Client: The target is Peptidase S24/S26A/S26B/S26C domain-containing protein, from Streptococcus.

Target sequence: MSKEIREKDHRKQIVKQDKRPTKRVSIYAKADAQGFELSEVPVDCLDYPVPIPVHDIAFKVVGDSLQPSFFDDEVIFVIKDSILRTGDICIVQLKCQYHVMKVSQNRDNGDILLNSLNSSKVPNTLSEKDDFTIFGKVVLM

Starting minibinder: NESERYKELIKEMLKKLKKMEPYFENDEEYEKLKEEINEILQKDPKYFTKETFKYFKKKYIEFKPEFIRKKLLAELQ

Here is the predicted structure of the unmutated complex.
């Protein structure tokens, strides 16, 4: 490690790094592949090392249904009003529930598709004809 | 076969860690974790247990915030 650098001031206190600082992150949903609800109040809180990505809301993955894309206990950060591209992971609202889906494109006709991360659950593809709303994009996967 | 399932999950975890490699050059703890996973993947199937998977999962989750930090810093440059 290189030597510490002093600022040019009267008497600069050398910053000693013990541990990375943290911020409280509020969790508003416990995400899985079956579909989940958003809470109006935090359902969990945790200390997360800074810097934290710009985000509108955070979820925690619970269980193994999103494996291997996301492991149990992972935090996912979501930003709203973002442009989606092939390969992105997004959160969609379908009726009263939210789902984690991957953006893809139909090779034959170019249509945009959303695929479940767990192919063993429910009709696991949504197309432009389905009645869903894009809630947001998962950032920094 | 439960052992085989845990082996595959640990392999996927290693793949995820390898994608982080450009951000962790010369990081002693990262290299140690990668080495531990590579070593276990060469072992007898009896070592692919729920406990082994949970150990490595905890380590992976602990590295995720540091990966986020390094990636965000790289984007500023």
């Amino acid at each position: 490690m290189s030597k510490e650098i002093r600022e040019k001031d009267h008497r600069k206190q050398i910053v000693k790094q013990d541990k990375r600082p943290t911020k409280r992150v509020s969790i508003y949903a416990k995400a899985d592949a079956q579909g989940f609800e958003l809470s109006e109040v935090p359902v969990d809180c945790l200390d997360y090392p800074v810097p934290i990505p710009v985000h509108d809301i955070a979820f925690k993955v619970v269980g193994d249904s999103l494996q291997p894309s996301f492991f149990d206990d992972e935090v996912i950060f979501v930003i709203k009003d973002s442009i989606l591209r092939t390969g992105d992971i997004c959160i969609v609202q379908l009726k009263c529930q939210y789902h984690v889906m991957k953006v893809s494109q139909n090779r034959d006709n170019g249509d945009i598709l959303l695929n479940s991360l767990n192919s063993s659950k429910v009709p696991n593809t949504l197309s432009e004809k389905d009645d869903f709303t894009i809630f947001g994009k998962v950032v920094l996967m | 076969n439960e052992s085989e399932r845990y082996k595959e999950l640990i392999k996927e975890m290693l793949k995820k860690l390898k994608k982080m490699e450009p951000y962790f050059e010369n990081d002693e703890e990262y290299e140690k974790l990668k080495e531990e996973i590579n070593e276990i993947l060469q072992k007898d199937p009896k070592y692919f247990t729920k406990e082994t998977f949970k150990y490595f999962k905890k380590k992976y989750i602990e590295f995720k915030p540091e990966f986020i930090r390094k990636k965000l810093l790289a984007e500023l440059q």

Consultant: Every structure and binding outcome here is a computed prediction rather than a measurement.

Client: What happens in the first round, with p.Lys64Val and p.Arg69Val in the binder's third helix?

Consultant: Predicted affinity falls sharply. In the starting design, binder Lys64 forms a salt bridge with target Glu74, and binder Arg69 rests against target Pro51. Valine has neither their charge nor their reach, but the variant cannot be placed reliably, and the two effects cannot be separated. The starting design remains the template, the best design so far, on which the next round builds.

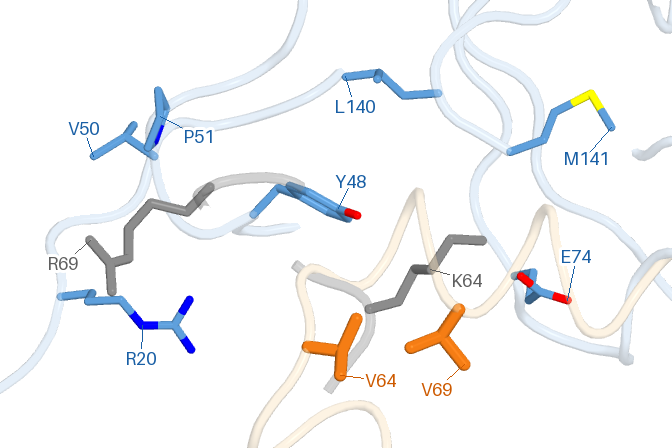
The p.Lys64Val and p.Arg69Val variant is overlaid on the template's pose near target Pro51 and Glu74, with old side chains gray, new ones orange and target residues blue. Dashes in these pictures mark polar contacts in a single prediction; the text counts only contacts that most of the models share.

Client: What about p.Glu75Arg, near the end of that helix?

Consultant: Predicted affinity is lower. Binder Glu75 only grazes target Leu140, and arginine finds no lasting partner. Binder Ile68 also loses contact with target Tyr48. The charge reversal may matter, though the contacts do not show how.

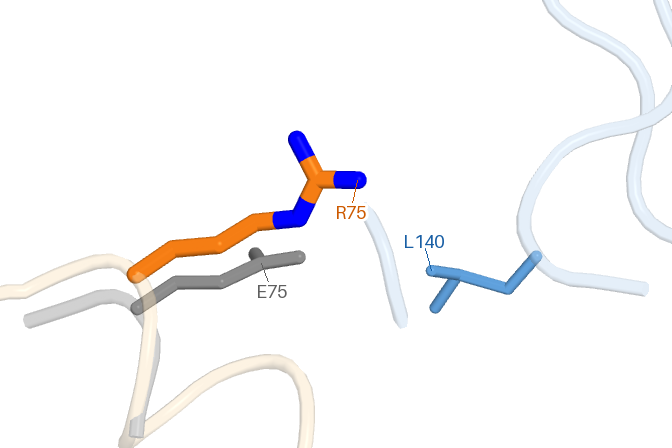
The p.Glu75Arg substitution appears beside target Leu140.

Client: And p.Pro65Asp, also in the third helix?

Consultant: It is expected to reduce affinity. Binder Pro65 lies against target Tyr48 and Pro49. Aspartate keeps the tyrosine contact and adds a hydrogen bond to it, but leaves Pro49. The binder shifts, gaining some contacts while its Lys16, Ile68 and Lys71 lose target Phe71, Tyr48 and Leu140, respectively. A new hydrogen bond apparently does not pay for that rearrangement.

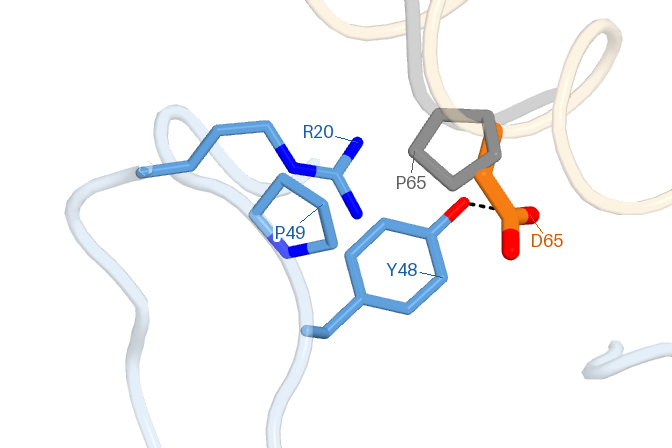
Target Arg20, Tyr48 and Pro49 are shown around p.Pro65Asp.

Client: How do p.Phe53Arg and p.Glu75Asp fare together?

Consultant: The variant is predicted to bind far more weakly. In the template's third helix, Phe53 meets target Phe71, while Glu75 only brushes target Leu140. No dependable complex emerges afterward. Putting a charge in place of an aromatic contact is a plausible cause, though this round does not isolate it.

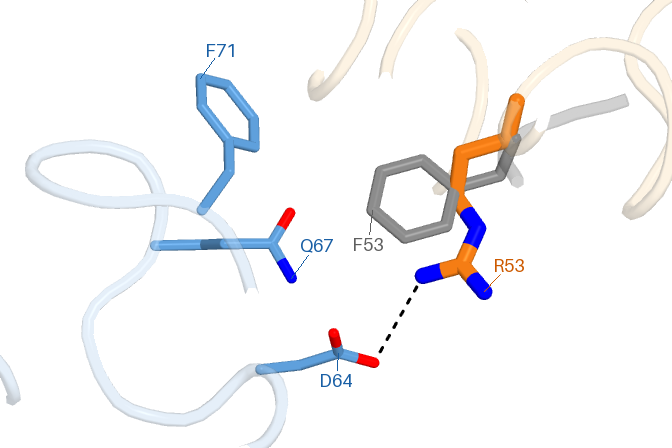
The p.Phe53Arg substitution is shown with target Asp64, Gln67 and Phe71.

Client: What does p.Glu12Lys do in the first helix?

Consultant: Predicted affinity falls. Both glutamate and lysine at binder position 12 touch target Pro68, so the contacts leave the cost of this charge reversal unexplained.

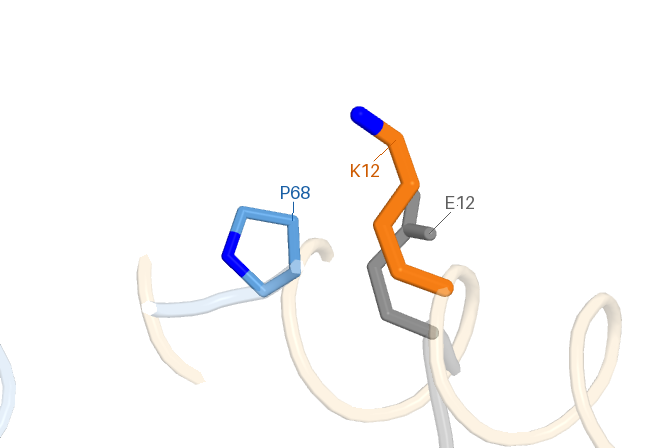
Target Pro68 is drawn beside p.Glu12Lys.

Client: And p.Arg5Trp in the first helix, with p.Glu66Met in the third?

Consultant: Predicted affinity is much lower. The template has salt bridges from binder Arg5 to target Asp64 and from binder Glu66 to target Arg20. Neither uncharged replacement can form such a bridge, which may be why the variant has no convincing position on the target.

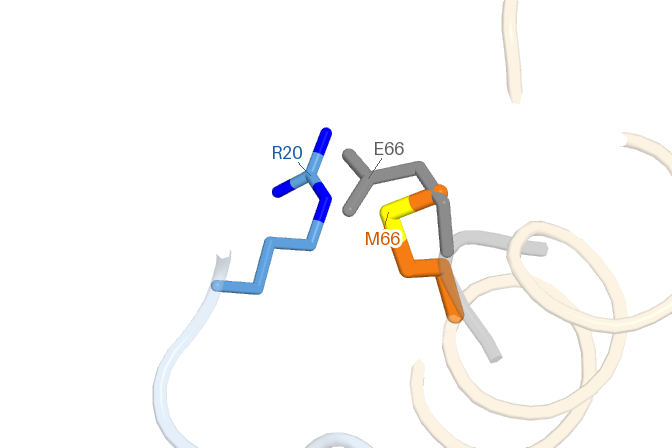
The p.Glu66Met substitution appears with target Arg20.

Client: What about p.Arg5Met with p.Phe53Asp?

Consultant: This pair is expected to reduce affinity greatly. Methionine removes the charge that pairs with target Asp64, and aspartate removes the ring that meets target Phe71. The new contacts are too uncertain to describe, and either loss could be responsible.

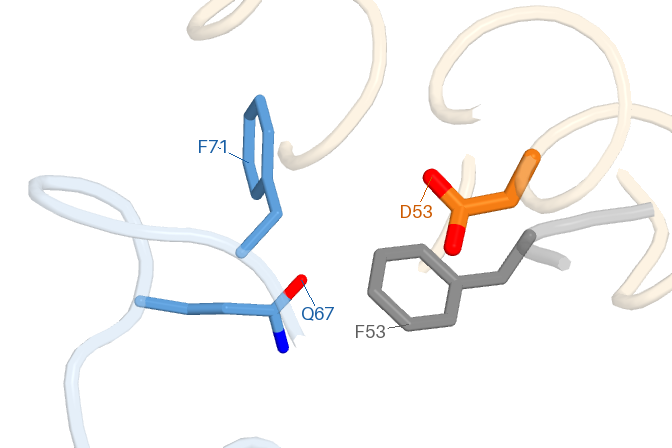
Target Gln67 and Phe71 are shown near p.Phe53Asp.

Client: How does the round with p.Lys64Arg and p.Pro65Arg go?

Consultant: Predicted affinity falls steeply, and the binding arrangement becomes uncertain. Arginine could in principle keep binder Lys64's salt bridge to target Glu74. However, two adjacent bulky, positive side chains may fit poorly where compact binder Pro65 meets target Tyr48 and Pro49.

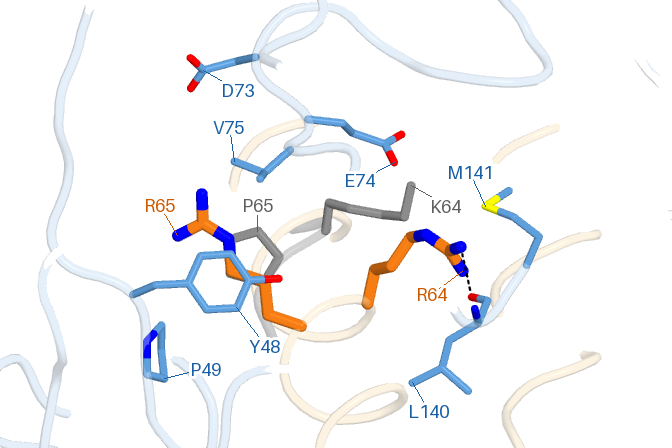
The p.Lys64Arg and p.Pro65Arg substitutions appear with target residues including Tyr48, Pro49 and Glu74.

Client: And p.Leu9Phe in the first helix, with p.Lys57Phe in the third?

Consultant: That design is predicted to bind much more weakly. In the template, binder Leu9 touches target Gln67, while binder Lys57 lies along target Phe71 and pairs with target Asp72. The variant gives no trustworthy pose. Losing the salt bridge, or accommodating two rigid rings, could explain it.

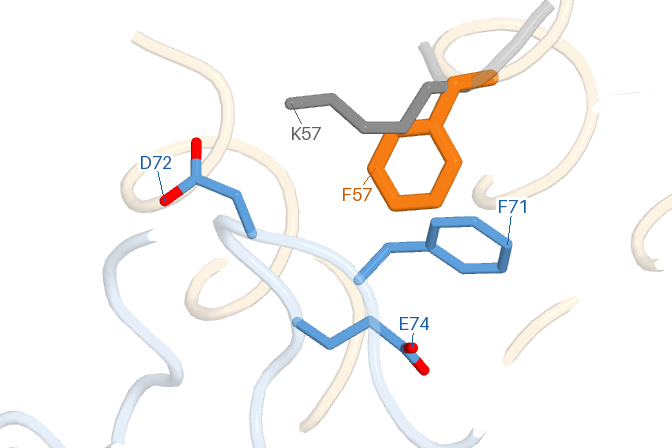
The p.Lys57Phe substitution is overlaid on the template's pose beside target Phe71, Asp72 and Glu74.

Client: What follows from p.Glu62Gln and p.Leu72Ile, both in the third helix?

Consultant: Predicted affinity is lower. Binder Glu62 skims target Arg20, whereas glutamine has no consistent contact. Binder Leu72 touches target Pro51 and Leu140; isoleucine keeps Pro51 but trades Leu140 for Ile52 and Pro53. The lost negative charge may matter, as may isoleucine's branching near the backbone, which suits helices less well.

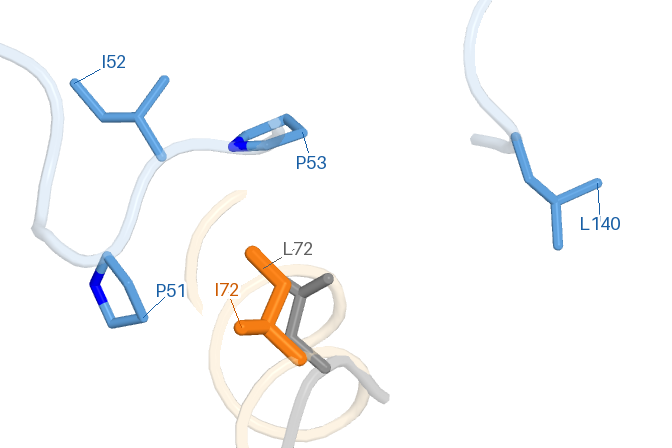
Target Pro51, Ile52, Pro53 and Leu140 are drawn around p.Leu72Ile.

Client: What about p.Phe53Leu with p.Leu72Phe?

Consultant: Predicted affinity falls a long way, with no reliable placement of the binder. The side chain facing target Phe71 loses its ring, while the one facing target Pro51 and Leu140 gains one. Both remain hydrophobic, suggesting that shape matters at one or both sites.

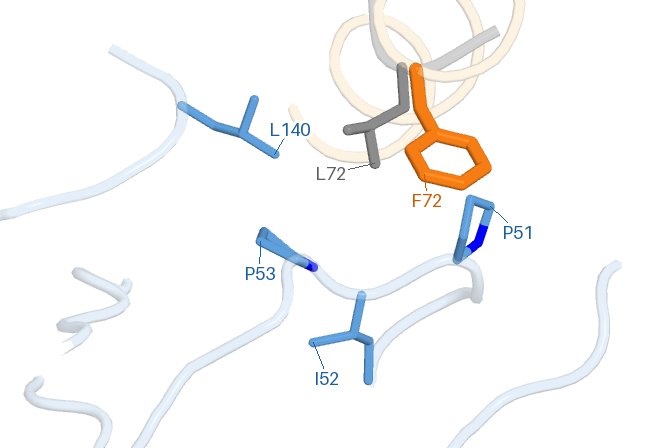
The p.Leu72Phe substitution is shown with target Pro51, Ile52, Pro53 and Leu140.

Client: And p.Phe53Arg with p.Leu72Trp?

Consultant: Predicted affinity is far lower, and the starting design stays the template. Target Phe71 again loses an aromatic partner, and tryptophan may crowd the space by target Pro51 and Leu140. Without a credible complex, both explanations are inferences.

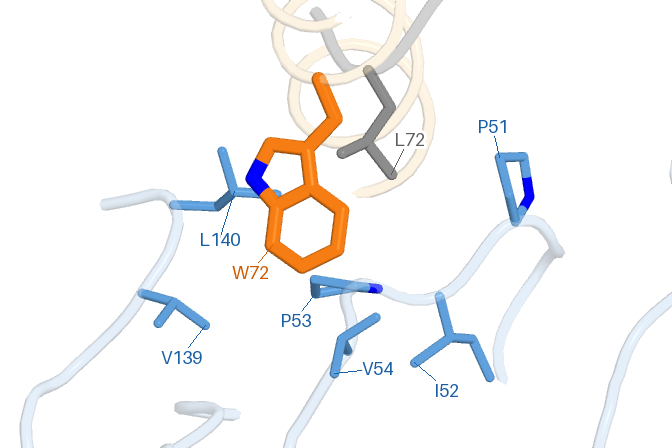
The p.Leu72Trp substitution is overlaid on the template's pose near target Pro51, Pro53 and Leu140.

Client: How do p.Pro65Lys and p.Leu72Ala fare?

Consultant: Predicted affinity rises, and both substitutions enter the template. Binder Lys65 keeps proline's contact with target Tyr48, though not Pro49. Binder Ala72 keeps target Pro51 and exchanges Leu140 for Pro53. Binder Ile68 loses target Tyr48, but binder Arg69 gains target Pro49 and Val50, and binder Leu73 gains target Pro51. A small alanine may let the helix settle against this proline-rich stretch, although the credit belongs to the pair.

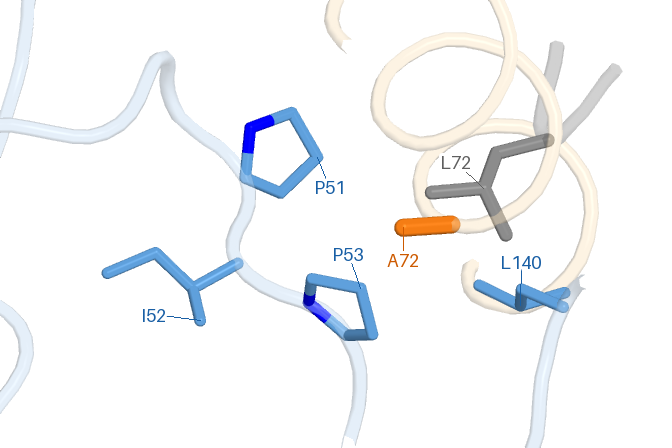
Target Pro51, Ile52, Pro53 and Leu140 are shown around p.Leu72Ala.

Client: What does p.Arg69Ala do on that template?

Consultant: It is expected to enhance affinity, and it is carried forward. Binder Arg69 touches target Pro49, Val50 and Pro51, but also brings its positive charge near target Arg20. Alanine touches only Pro49, so relief from repulsion probably outweighs the lost packing. Valine also removes that charge in the first round, but there it accompanies p.Lys64Val on a different template.

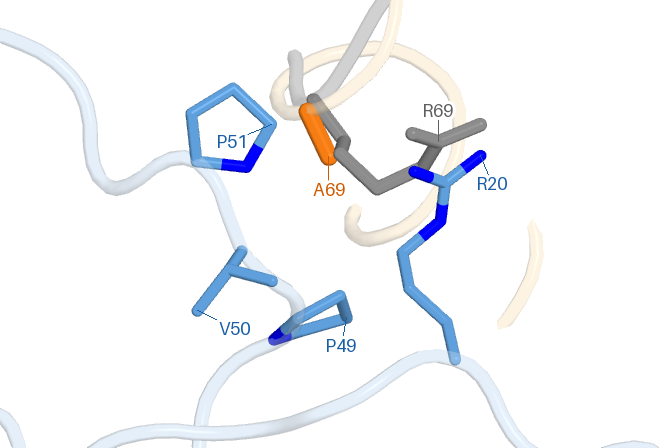
The p.Arg69Ala substitution appears with target Arg20, Pro49, Val50 and Pro51.

Client: And p.Leu76Gln, near the binder's C-terminus?

Consultant: Predicted affinity is essentially unchanged, and the template keeps leucine. Binder Leu76 sits against target Pro51, which glutamine hardly reaches. This contact seems to contribute little.

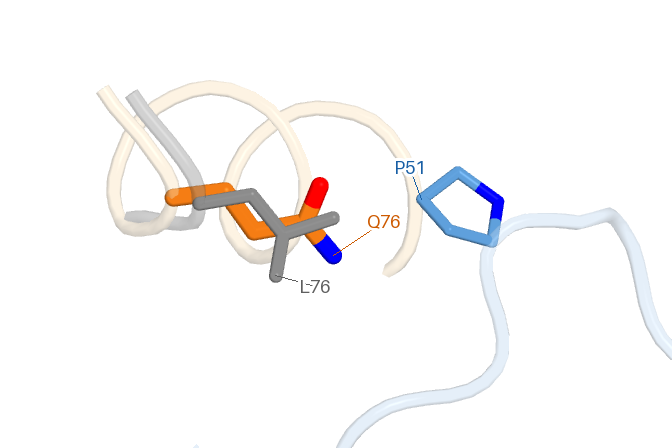
Target Pro51 is drawn beside p.Leu76Gln.

Client: What about p.Lys57Arg with p.Ile61Leu, in the third helix?

Consultant: The variant is predicted to bind more tightly and becomes the template. Binder Arg57 preserves lysine's contact with target Phe71 and its salt bridge to target Asp72, and now packs against that aspartate too. Binder Leu61 reaches target Asp73 and Glu74, where the previous template's isoleucine meets only Asp73. Binder Lys16 also gains target Phe71. Together, these conservative substitutions seem to refine the fit while preserving the chemistry.

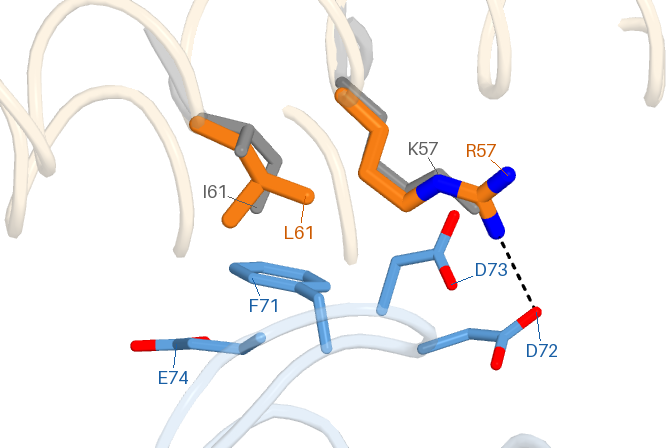
The p.Lys57Arg and p.Ile61Leu substitutions are shown with target Phe71, Asp72, Asp73 and Glu74.

Client: How does the round with p.Tyr60Asn and p.Lys65Ile go?

Consultant: Predicted affinity falls sharply. In the template's third helix, Tyr60 lies against target Phe71, and Lys65 now meets both target Tyr48 and Pro49. The variant has no well-defined pose. Small, polar asparagine may leave Phe71 poorly covered, though isoleucine could also contribute.

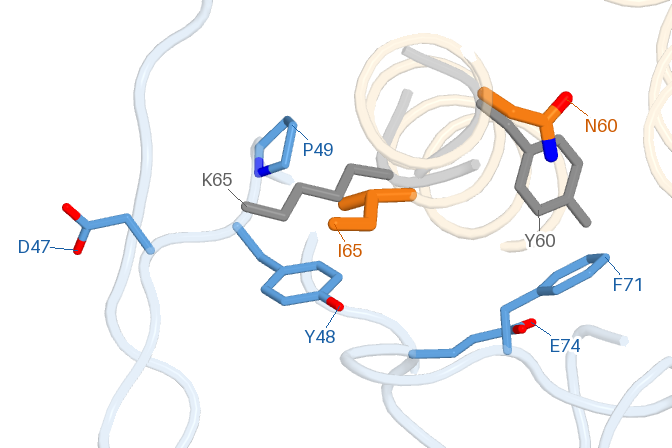
The p.Tyr60Asn and p.Lys65Ile variant is overlaid on the template's pose near target Tyr48, Pro49 and Phe71.

Client: And p.Tyr60Met with p.Glu66Leu?

Consultant: Predicted affinity is much lower. Binder Met60 still touches target Phe71, binder Leu66 lies against target Arg20, and binder Lys64 adds packing with target Glu74. Yet the ring at position 60 and the salt bridge from position 66 are gone, suggesting that contact alone does not replace matching chemistry.

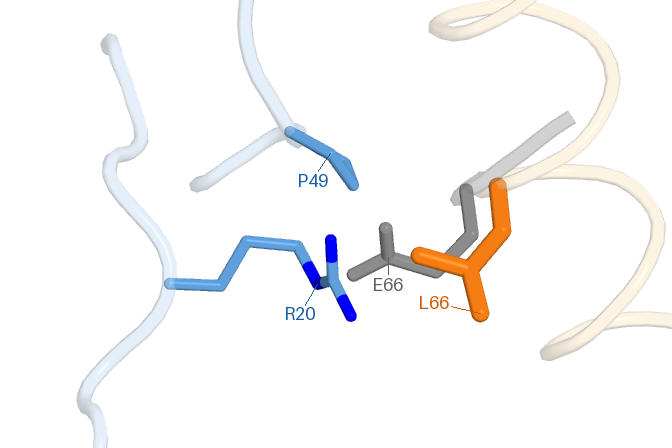
The p.Glu66Leu substitution appears with target Arg20 and Pro49.

Client: Which design is best overall?

Consultant: It carries p.Lys57Arg, p.Ile61Leu, p.Pro65Lys, p.Arg69Ala and p.Leu72Ala. Its predicted affinity is far higher than the starting design's, and its interface is modelled with confidence.

Final sequence: NESERYKELIKEMLKKLKKMEPYFENDEEYEKLKEEINEILQKDPKYFTKETFKYFRKKYLEFKKEFIAKKALAELQ

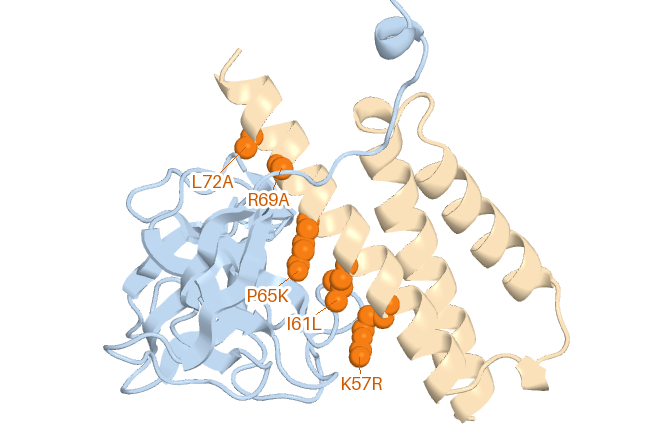
The whole final complex shows the target in pale blue and the binder in pale orange, with side chains that differ from the start as orange spheres.

Client: So what does this target want from a binder?

Consultant: The predictions favor surrounding target Phe71 with aromatic rings at binder positions 53 and 60, supported by binder Met13, Lys16 and Arg57. Around that cluster, they favor salt bridges from binder Arg5, Arg57, Lys64 and Glu66 to target Asp64, Asp72, Glu74 and Arg20, respectively. Binder Leu61, gained together with Arg57, packs against target Asp73 and Glu74.

Along target Pro49 to Pro53, they favor small side chains: alanine at binder position 69, and alanine at 72 together with lysine at 65. Binder Ile68 and Leu73 supply hydrophobic packing nearby.

They disfavor lysine at binder position 12, aspartate at 65, and arginine at 69 or 75. Designs that remove either aromatic ring, give up one of those salt bridges or put a ring at 72 all have far lower predicted affinity, though that evidence comes entirely from paired substitutions.